# An antibody Fv against a halobacterial output domain-containing protein

A lone tyrosine stands out in this site on a halobacterial output domain-containing protein. It is the only aromatic residue on a largely helical surface, where aspartates, glutamates and threonines accompany a small hydrophobic patch.

Target sequence: MGEDTQASDGHGSDLTTIHFQRAYDWSATPPSIATVTALGTVTGIDPTELAIELETTLYDHVDPDALDGLVRDQKPEQVTVSFTFDRYRILFEGDELTVRSHDR

Starting Fv: VH: QVQLQESGPGLVKPSQTLSLTCSFSGFSLSAPKAGVGWIRQPSGKGLEWLAHIYENDEKDYNPSLKSRLTISKDTSKNQVSLKITSVTAADTAVYFCAHYEFLYLKLSYWGQGTLVTVSS VL: DIQMTQSTSSLSASVGDRVTITCRASQSINNRLNWYQQKPGKAVKLLIYYGKNLQSGVPSRFSGSGSGTDYTLTISSLQQEDFATYFCQQSYSLSPTFGQGTKLEIK

The two are predicted to dock like this:
Amino acid sequence: MGEDTQASDGHGSDLTTIHFQRAYDWSATPPSIATVTALGTVTGIDPTELAIELETTLYDHVDPDALDGLVRDQKPEQVTVSFTFDRYRILFEGDELTVRSHDR
Amino acid sequence: QVQLQESGPGLVKPSQTLSLTCSFSGFSLSAPKAGVGWIRQPSGKGLEWLAHIYENDEKDYNPSLKSRLTISKDTSKNQVSLKITSVTAADTAVYFCAHYEFLYLKLSYWGQGTLVTVSS
Amino acid sequence: DIQMTQSTSSLSASVGDRVTITCRASQSINNRLNWYQQKPGKAVKLLIYYGKNLQSGVPSRFSGSGSGTDYTLTISSLQQEDFATYFCQQSYSLSPTFGQGTKLEIK
């Protein structure tokens, strides 16, 4: 039985849905900026407007400079960082950032 | 250390365009976290926000002044410019530029300001 | 626009006093509130951001408190260099707005 009817539509209610995944050069892009930019892509909201539309900021969840230091300054293959932002799960693994749905 | 310095014409005649330049050091607008804002203060009065510009060239303007304001950047020179068209005496103020950190929602470092007087 | 009100325009105090400056927002702003210090001819200085956080390099005698619509800047033991004008500023909306300022003067 071949079912090919659809790709995941990226709704936040599916815990297995990957909304965004990209590899970065962390020396060129701070992890904090990559996070808000990725959320901007996923939501369609300009990163500078996220706080108003989502009623929460990155700072409410993690200190941006601390996140940058942790992901940038460690050996990337030895550190995994994960946290919840609104309805999303943010994951840093190696040089990759993943944004996936997180039900609550 | 972050430093900002405003420069402007000092005196501008009514109906002309006011042009201001913010020169800064200690950060770069090619850096992903950075923004620059403009704020003004008429003599003996409060502070009025005018505009922000960000690394990604997004811009926010004070809605009451938006039709007269243009903000732009020259990343290679570490400069931001603000133009205000059709000036009147109400535009007489000290003009400040400031480093804006949008991840922290703060104007973290300010220049000393430059006085602009609109007078015939 | 979110209107920021500093009901006291001028406040007299002496060195060593505990000083409280208040700020009220026209709607709840969820601690998106900054405090700035202004002295004549000097760059404006950020003191407190996000309601309660002390900016780097600011003396610990400054503190911020409050929530919702009501916010307070406190100077625990006033020093000679603290005579200045203090502004609150909301960062909740895309169009930041400032209080009118409270001038702190020598008694």
């Amino acid at each position: 039985m071949g079912e090919d009817t659809q790709a995941s539509d990226g709704h936040g209610s599916d815990l297995t849905t990957i909304h965004f995944q990209r590899a970065y050069d962390w020396s060129a892009t701070p992890p904090s900026i990559a996070t808000v930019t990725a959320l901007g892509t996923v939501t369609g909201i300009d990163p500078t407007e996220l706080a108003i539309e989502l009623e929460t900021t990155l700072y409410d969840h993690v200190d941006p400079d601390a996140l940058d230091g942790l992901v940038r300054d460690q050996k990337p293959e030895q550190v995994t960082v994960s946290f919840t932002f609104d309805r999303y799960r943010i994951l840093f693994e190696g040089d990759e950032l993943t944004v996936r749905s997180h039900d609550r | 250390q972050v430093q900002l310095q405003e420069s402007g014409p000092g005196l501008v005649k009514p109906s002309q365009t006011l042009s201001l330049t913010c020169s800064f050091s200690g950060f770069s607008l090619s850096a992903p976290k950075a923004g620059v804002g403009w704020i003004r203060q008429p003599s003996g009065k409060g502070l009025e926000w005018l505009a922000h510009i960000y690394e990604n060239d997004e811009k926010d303007y004070n809605p009451s002044l938006k039709s007269r304001l243009t903000i732009s950047k020259d990343t290679s020179k570490n400069q931001v410019s603000l133009k205000i068209t059709s000036v009147t005496a109400a535009d007489t103020a000290v003009y400040f530029c400031a480093h804006y950190e949008f991840l922290y929602l703060k104007l973290s470092y300010w220049g000393q300001g430059t006085l602009v007087t609109v007078s015939s | 626009d979110i209107q920021m009100t500093q009901s006291t325009s001028s406040l007299s105090a002496s060195v060593g006093d505990r000083v409280t400056i208040t700020c009220r927002a026209s709607q709840s702003i969820n601690n998106r509130l900054n405090w700035y210090q202004q002295k004549p001819g000097k760059a404006v200085k950020l003191l407190i951001y996000y309601g309660k956080n002390l900016q780097s390099g600011v003396p610990s005698r400054f503190s911020g408190s409050g929530s919702g619509t009501d916010y307070t800047l406190t100077i625990s033991s006033l020093q000679q260099e603290d005579f200045a004008t203090y502004f609150c500023q909301q960062s909740y909306s895309l169009s930041p707005t400032f209080g009118q300022g409270t001038k702190l003067e020598i008694k």

All structures and changes in binding described here are computed from modelled interfaces, with nothing measured. Antibody residues are labelled heavy or light and numbered sequentially along each chain; unlabelled residues belong to the target. Each mutant is compared with its parent, the best design up to that point.

## CDR-H3 and the light-chain face

Leucine in place of heavy Phe102 is predicted to be severely damaging. In the starting design, this CDR-H3 ring rests against Ile33, Val36 and Thr48, whereas the mutant has no reliable binding pose. Leucine is also hydrophobic, but probably too small to span the patch.

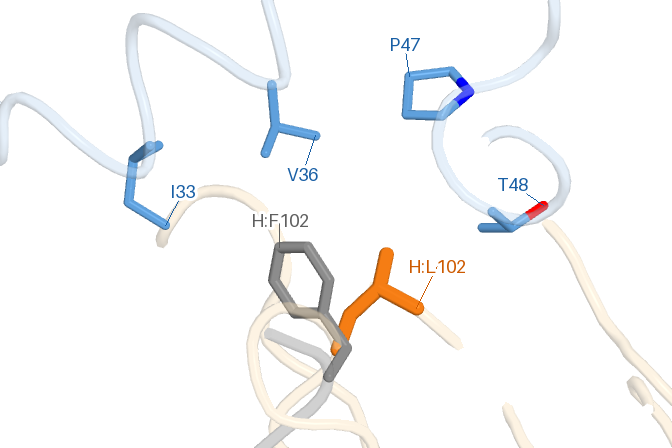
Leucine (orange) in place of heavy Phe102 (gray), with target Ile33, Val36, Pro47 and Thr48 in blue. Throughout, dashed lines are the polar contacts of just the one model drawn; the text follows the consensus of the predictions, so the two can differ.

Glutamate in place of light Tyr49, a framework residue, is strongly disfavored by the calculation. The tyrosine only grazes Tyr59, so its contacts hardly explain why the mutant cannot be placed with confidence. Added negative charge near an acidic surface is a plausible cause.

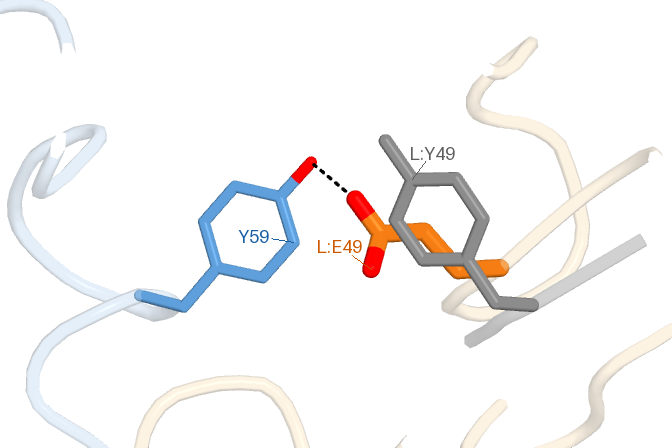
Glutamate in place of light Tyr49, beside target Tyr59.

Lysine in place of light Arg32, in CDR-L1, is predicted to be damaging. Arginine forms a salt bridge with Asp60, while the mutant's pose is uncertain. Lysine keeps the charge, which suggests that the reach or the broad hydrogen-bonding edge of the guanidinium group also matters.

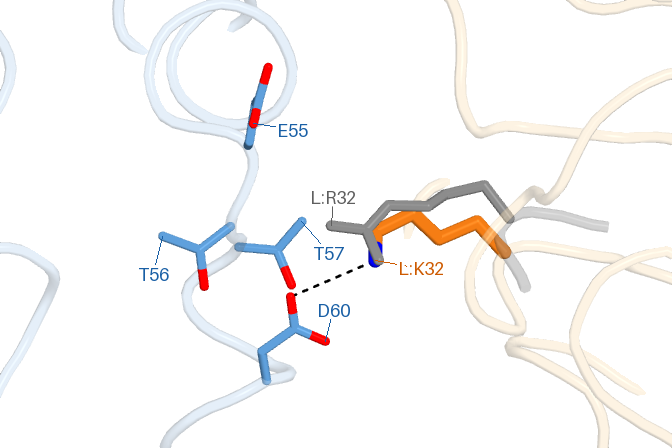
Lysine in place of light Arg32, with target Glu55, Thr56, Thr57 and Asp60.

The calculation heavily disfavors valine in place of heavy Leu103. This CDR-H3 leucine lies against Ile33, Val36 and Pro64, and no dependable complex emerges with valine. A side chain one carbon shorter may fall short of that nonpolar surface.

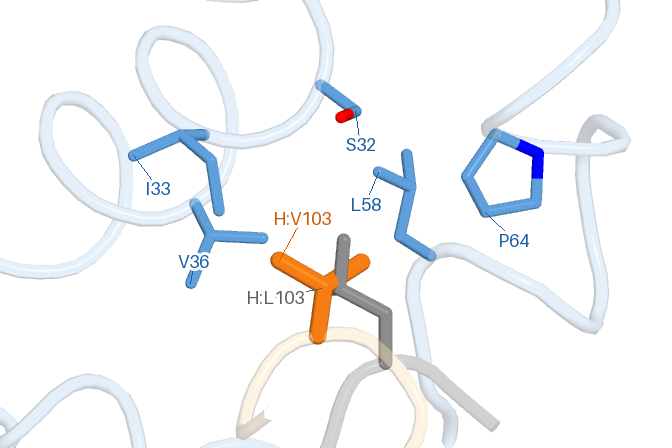
Valine in place of heavy Leu103, with target Ile33, Val36 and Pro64.

Isoleucine in place of heavy Leu103 is also predicted to be very damaging, and leaves the pose unresolved. It matches leucine in size but branches nearer the backbone. The fit against Ile33, Val36 and Pro64 therefore seems to depend on shape as well as hydrophobicity.

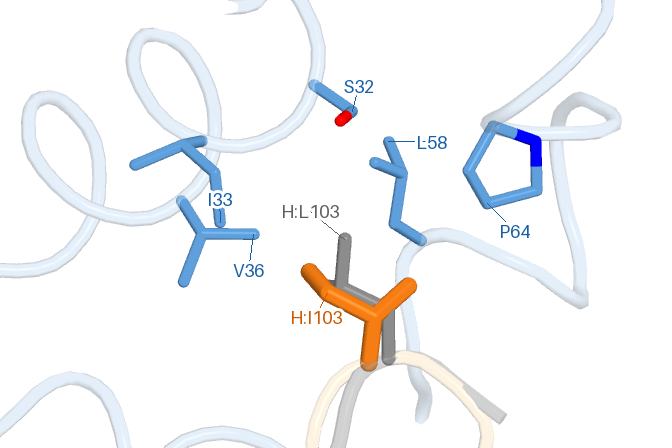
Isoleucine in place of heavy Leu103, near target Ile33, Val36 and Pro64.

Tyrosine in place of light Arg32 is strongly disfavored by the calculation, which finds no convincing placement for it. A phenol can donate a hydrogen bond, but it cannot reproduce the charge pairing with Asp60. That may be why it fares worse than lysine.

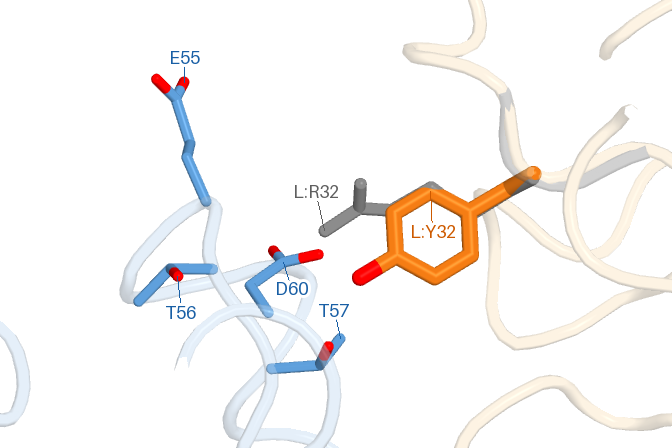
Tyrosine in place of light Arg32, laid onto the parent's pose, with target Thr57 and Asp60.

Glutamine in place of light Tyr50 is predicted to be highly damaging. This CDR-L2 tyrosine hydrogen-bonds to Thr57 and Asp60 while leaning on Tyr59; the mutant's contacts cannot be assigned. Glutamine offers polar groups, but presumably lacks the rigid, flat surface needed to do both jobs.

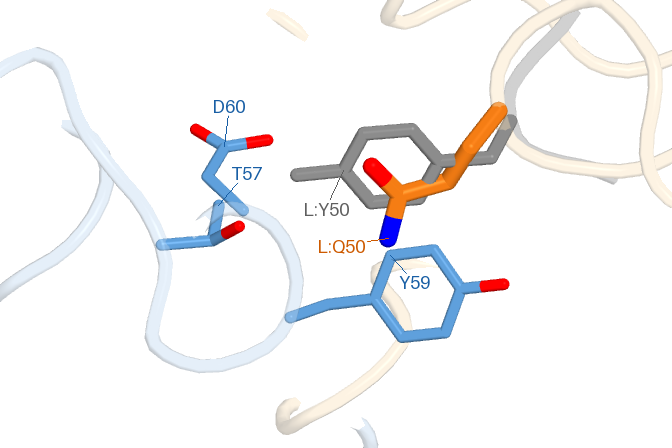
Glutamine in place of light Tyr50, with target Thr57, Tyr59 and Asp60.

Tryptophan in place of heavy Leu103 is sharply disfavored by the calculation and yields no trustworthy pose. The indole is probably too bulky for the space that leucine occupies beside Ile33, Val36 and Pro64.

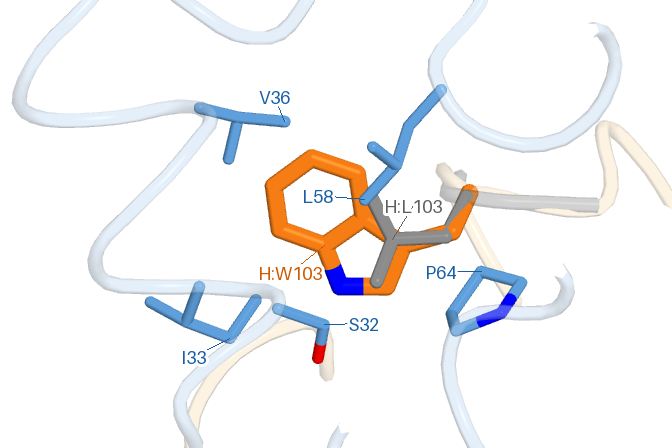
Tryptophan in place of heavy Leu103, overlaid on the parent's pose, with target Ile33, Val36 and Pro64.

Phenylalanine in place of heavy Tyr104, in CDR-H3, is predicted to be severely damaging. The tyrosine sits against Tyr59, Pro64 and Asp65, and hydrogen-bonds to Asp63 and to both the side chain and backbone of Asp65. Removing only the hydroxyl leaves the complex ill-defined, which points to that group as an important polar anchor.

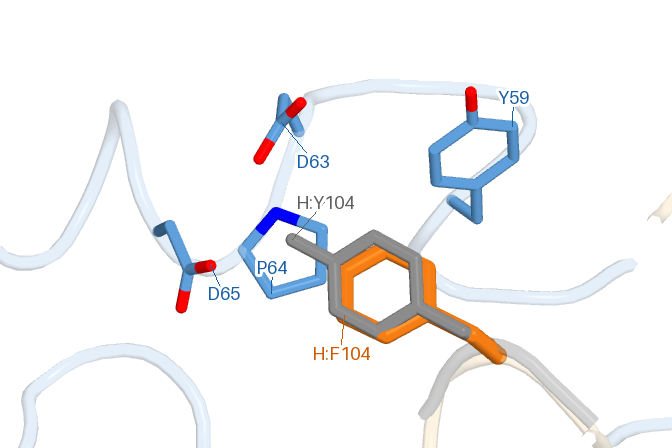
Phenylalanine in place of heavy Tyr104, laid onto the parent's pose, with target Tyr59, Asp63, Pro64 and Asp65.

The calculation strongly disfavors proline in place of light Arg32, and gives no secure arrangement for the pair. Proline cannot form the salt bridge to Asp60, and its constrained backbone may also distort CDR-L1.

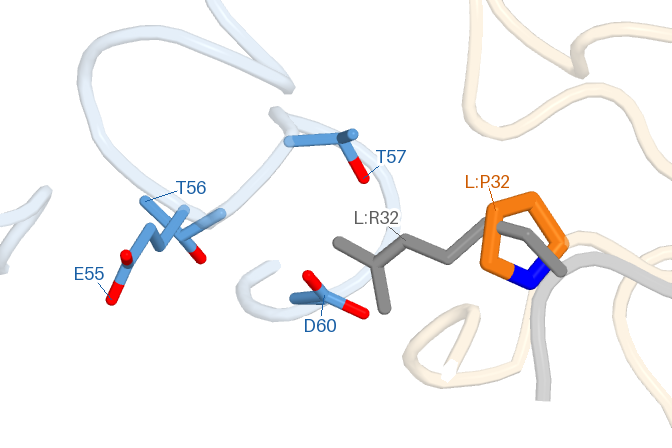
Proline in place of light Arg32, near target Glu55, Thr57 and Asp60.

Arginine in place of heavy Tyr104 is predicted to be very damaging. A cation might seem suited to Asp63 and Asp65, yet no credible pose results. Charge apparently cannot replace a ring that fits against Tyr59 and Pro64 while holding a hydroxyl in position.

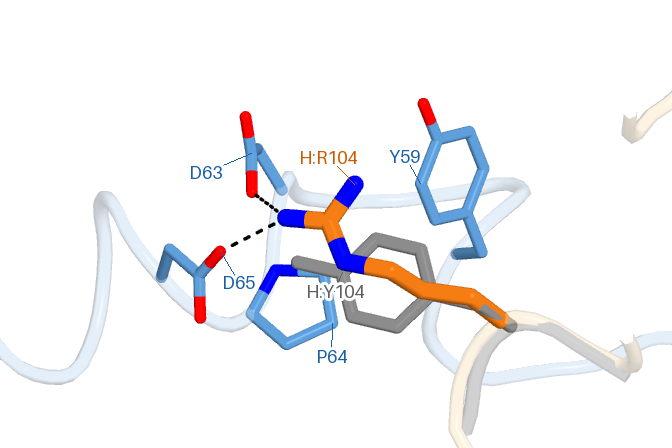
Arginine in place of heavy Tyr104, with target Tyr59, Asp63, Pro64 and Asp65.

Isoleucine in place of light Asn53, in CDR-L2, is heavily disfavored by the calculation. The asparagine hydrogen-bonds to Tyr59, which a hydrocarbon side chain cannot do. The mutant's geometry is uncertain, but losing that bond is a likely contributor.

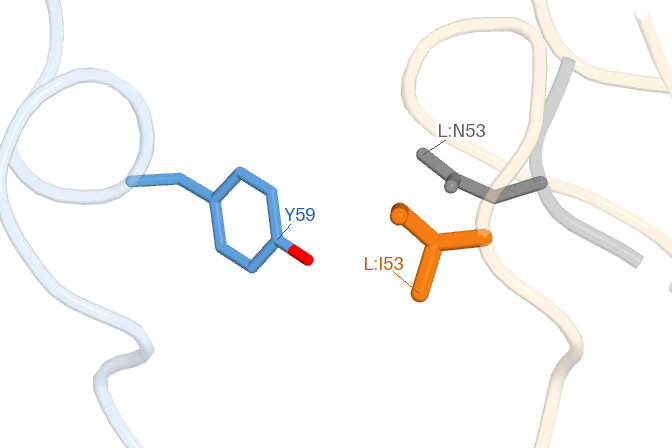
Isoleucine in place of light Asn53, beside target Tyr59.

Histidine in place of light Arg32 is predicted to be highly damaging, again without a well-defined complex. Shorter than arginine and mostly uncharged at neutral pH, it is probably a poor partner for Asp60. Of the replacements here, the one that retains a positive charge costs least.

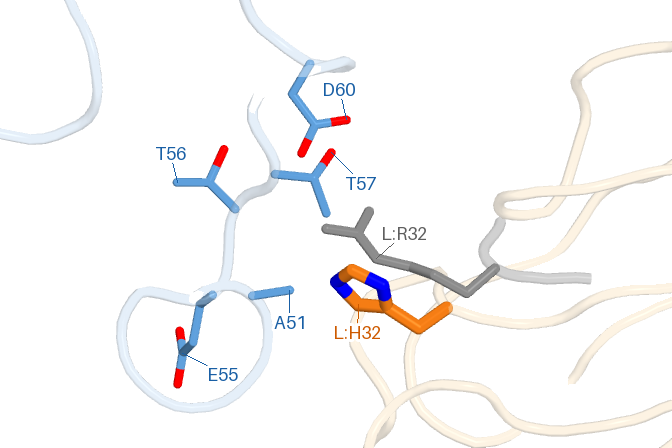
Histidine in place of light Arg32, with target Ala51, Glu55, Thr57 and Asp60.

Serine in place of heavy Leu103 is strongly disfavored by the calculation and cannot be positioned reliably. Being small and polar, it would likely leave Ile33, Val36 and Pro64 poorly covered. The starting design remains the parent.

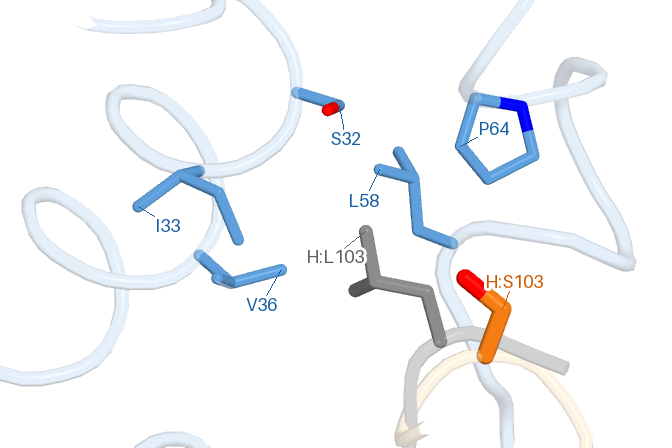
Serine in place of heavy Leu103, overlaid on the parent's pose, with target Ile33, Val36 and Pro64.

## The heavy-chain loops around target Ile33

Tryptophan in place of heavy Glu55, in CDR-H2, is predicted to be advantageous. The glutamate has no consistent contact with the target, whereas the indole settles against Ile33, which heavy Leu103 ceases to touch. The gain may come from new hydrophobic contact, from removing a negative charge near an acidic target, or from both. This mutant becomes the parent.

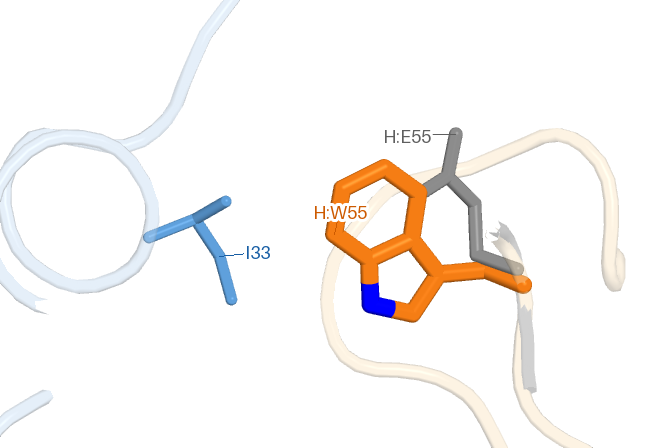
Tryptophan in place of heavy Glu55, beside target Ile33.

Leucine in place of heavy Phe102, now alongside heavy Trp55, is disfavored by the calculation. The leucine keeps the contact with Thr48 but loses Ile33 and Val36, while heavy Leu103 picks up Ser32. This supports the inference that the full ring is needed to span the patch, and phenylalanine stays.

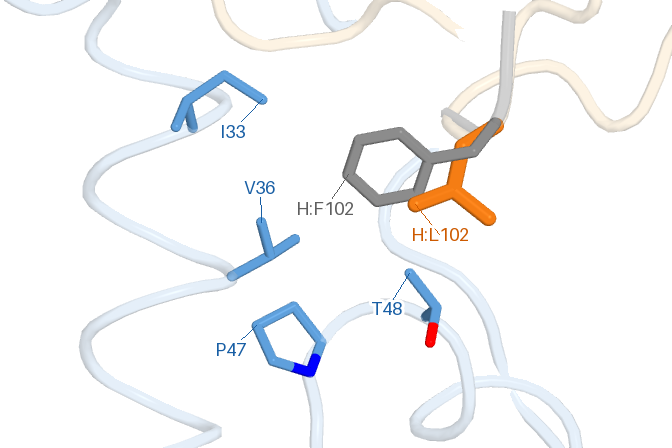
Leucine in place of heavy Phe102, with target Ile33, Val36, Pro47 and Thr48.

Glycine in place of heavy Lys33, in CDR-H1, is predicted to be tolerated, with essentially no change. Lysine touches Pro30 and Ile33 and forms salt bridges with Asp65 and Asp68; glycine merely brushes Ile33. Elsewhere, heavy Glu58 comes to rest on Thr48, heavy Leu103 regains Ile33, and heavy Phe102 trades Ile33 for Pro47. These shifts may offset the loss, or the salt bridges may contribute little overall. The parent keeps its lysine.

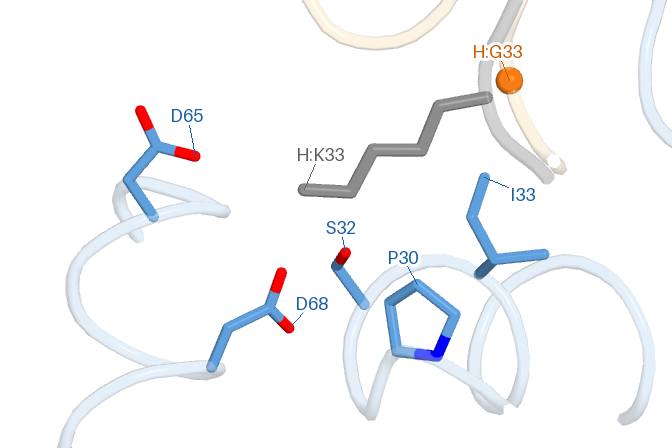
Glycine in place of heavy Lys33, with target Pro30, Ile33, Asp65 and Asp68.

## CDR-H2 at target Asp46 and Glu49

Lysine in place of heavy Glu58 is favored by the calculation. The glutamate hydrogen-bonds to Thr48 but lies against the like-charged Asp46. Lysine keeps both contacts and also reaches Glu49 to form a salt bridge, while heavy Lys33 loses touch with Pro30. Turning repulsion into attraction is the likely benefit, and the substitution is kept.

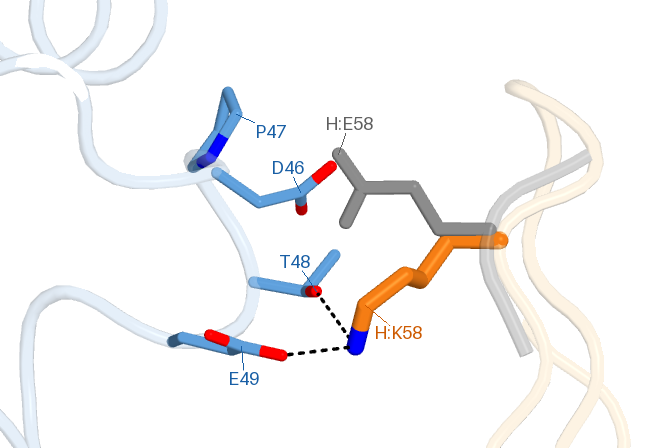
Lysine in place of heavy Glu58, with target Asp46, Pro47, Thr48 and Glu49.

## The interface as a whole

The best design in the series carries tryptophan in place of heavy Glu55 and lysine in place of heavy Glu58. The calculation favors it by a wide margin over the start, although confidence in its interface is only moderate. In this model heavy Trp55 lies against Thr48 instead of Ile33, so its exact partner is uncertain.

Final Fv: VH: QVQLQESGPGLVKPSQTLSLTCSFSGFSLSAPKAGVGWIRQPSGKGLEWLAHIYWNDKKDYNPSLKSRLTISKDTSKNQVSLKITSVTAADTAVYFCAHYEFLYLKLSYWGQGTLVTVSS VL: DIQMTQSTSSLSASVGDRVTITCRASQSINNRLNWYQQKPGKAVKLLIYYGKNLQSGVPSRFSGSGSGTDYTLTISSLQQEDFATYFCQQSYSLSPTFGQGTKLEIK

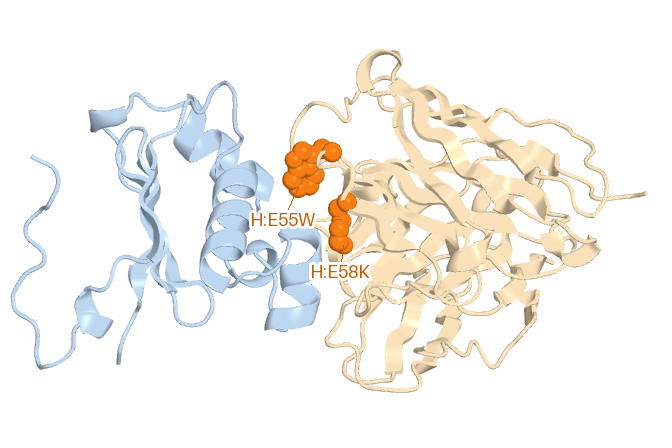
The final complex, with the target in pale blue, the Fv in pale orange and the side chains that differ from the start as orange spheres.

The predictions favor a closely fitted CDR-H3: phenylalanine at heavy 102 across Ile33, Val36 and Thr48, leucine at heavy 103 against Val36 and Pro64, and tyrosine at heavy 104 bonding to Asp63 and Asp65. On the light chain, they favor arginine at 32 for target Asp60, with tyrosines at 49 and 50 and asparagine at 53 around target Tyr59. In CDR-H2 they prefer a large aromatic at heavy 55 and a positive charge at heavy 58 to the starting glutamates. Heavy 33 appears less demanding, since it accepts glycine.

The same predictions argue against resizing or rebranching the hydrophobic CDR-H3 side chains, removing the hydrogen-bonding groups at heavy 104, light 50 and light 53, or bringing more carboxylates toward this acidic site. Positive charge is favored where it replaces a like-charge contact, but it is no substitute for a well-fitted tyrosine.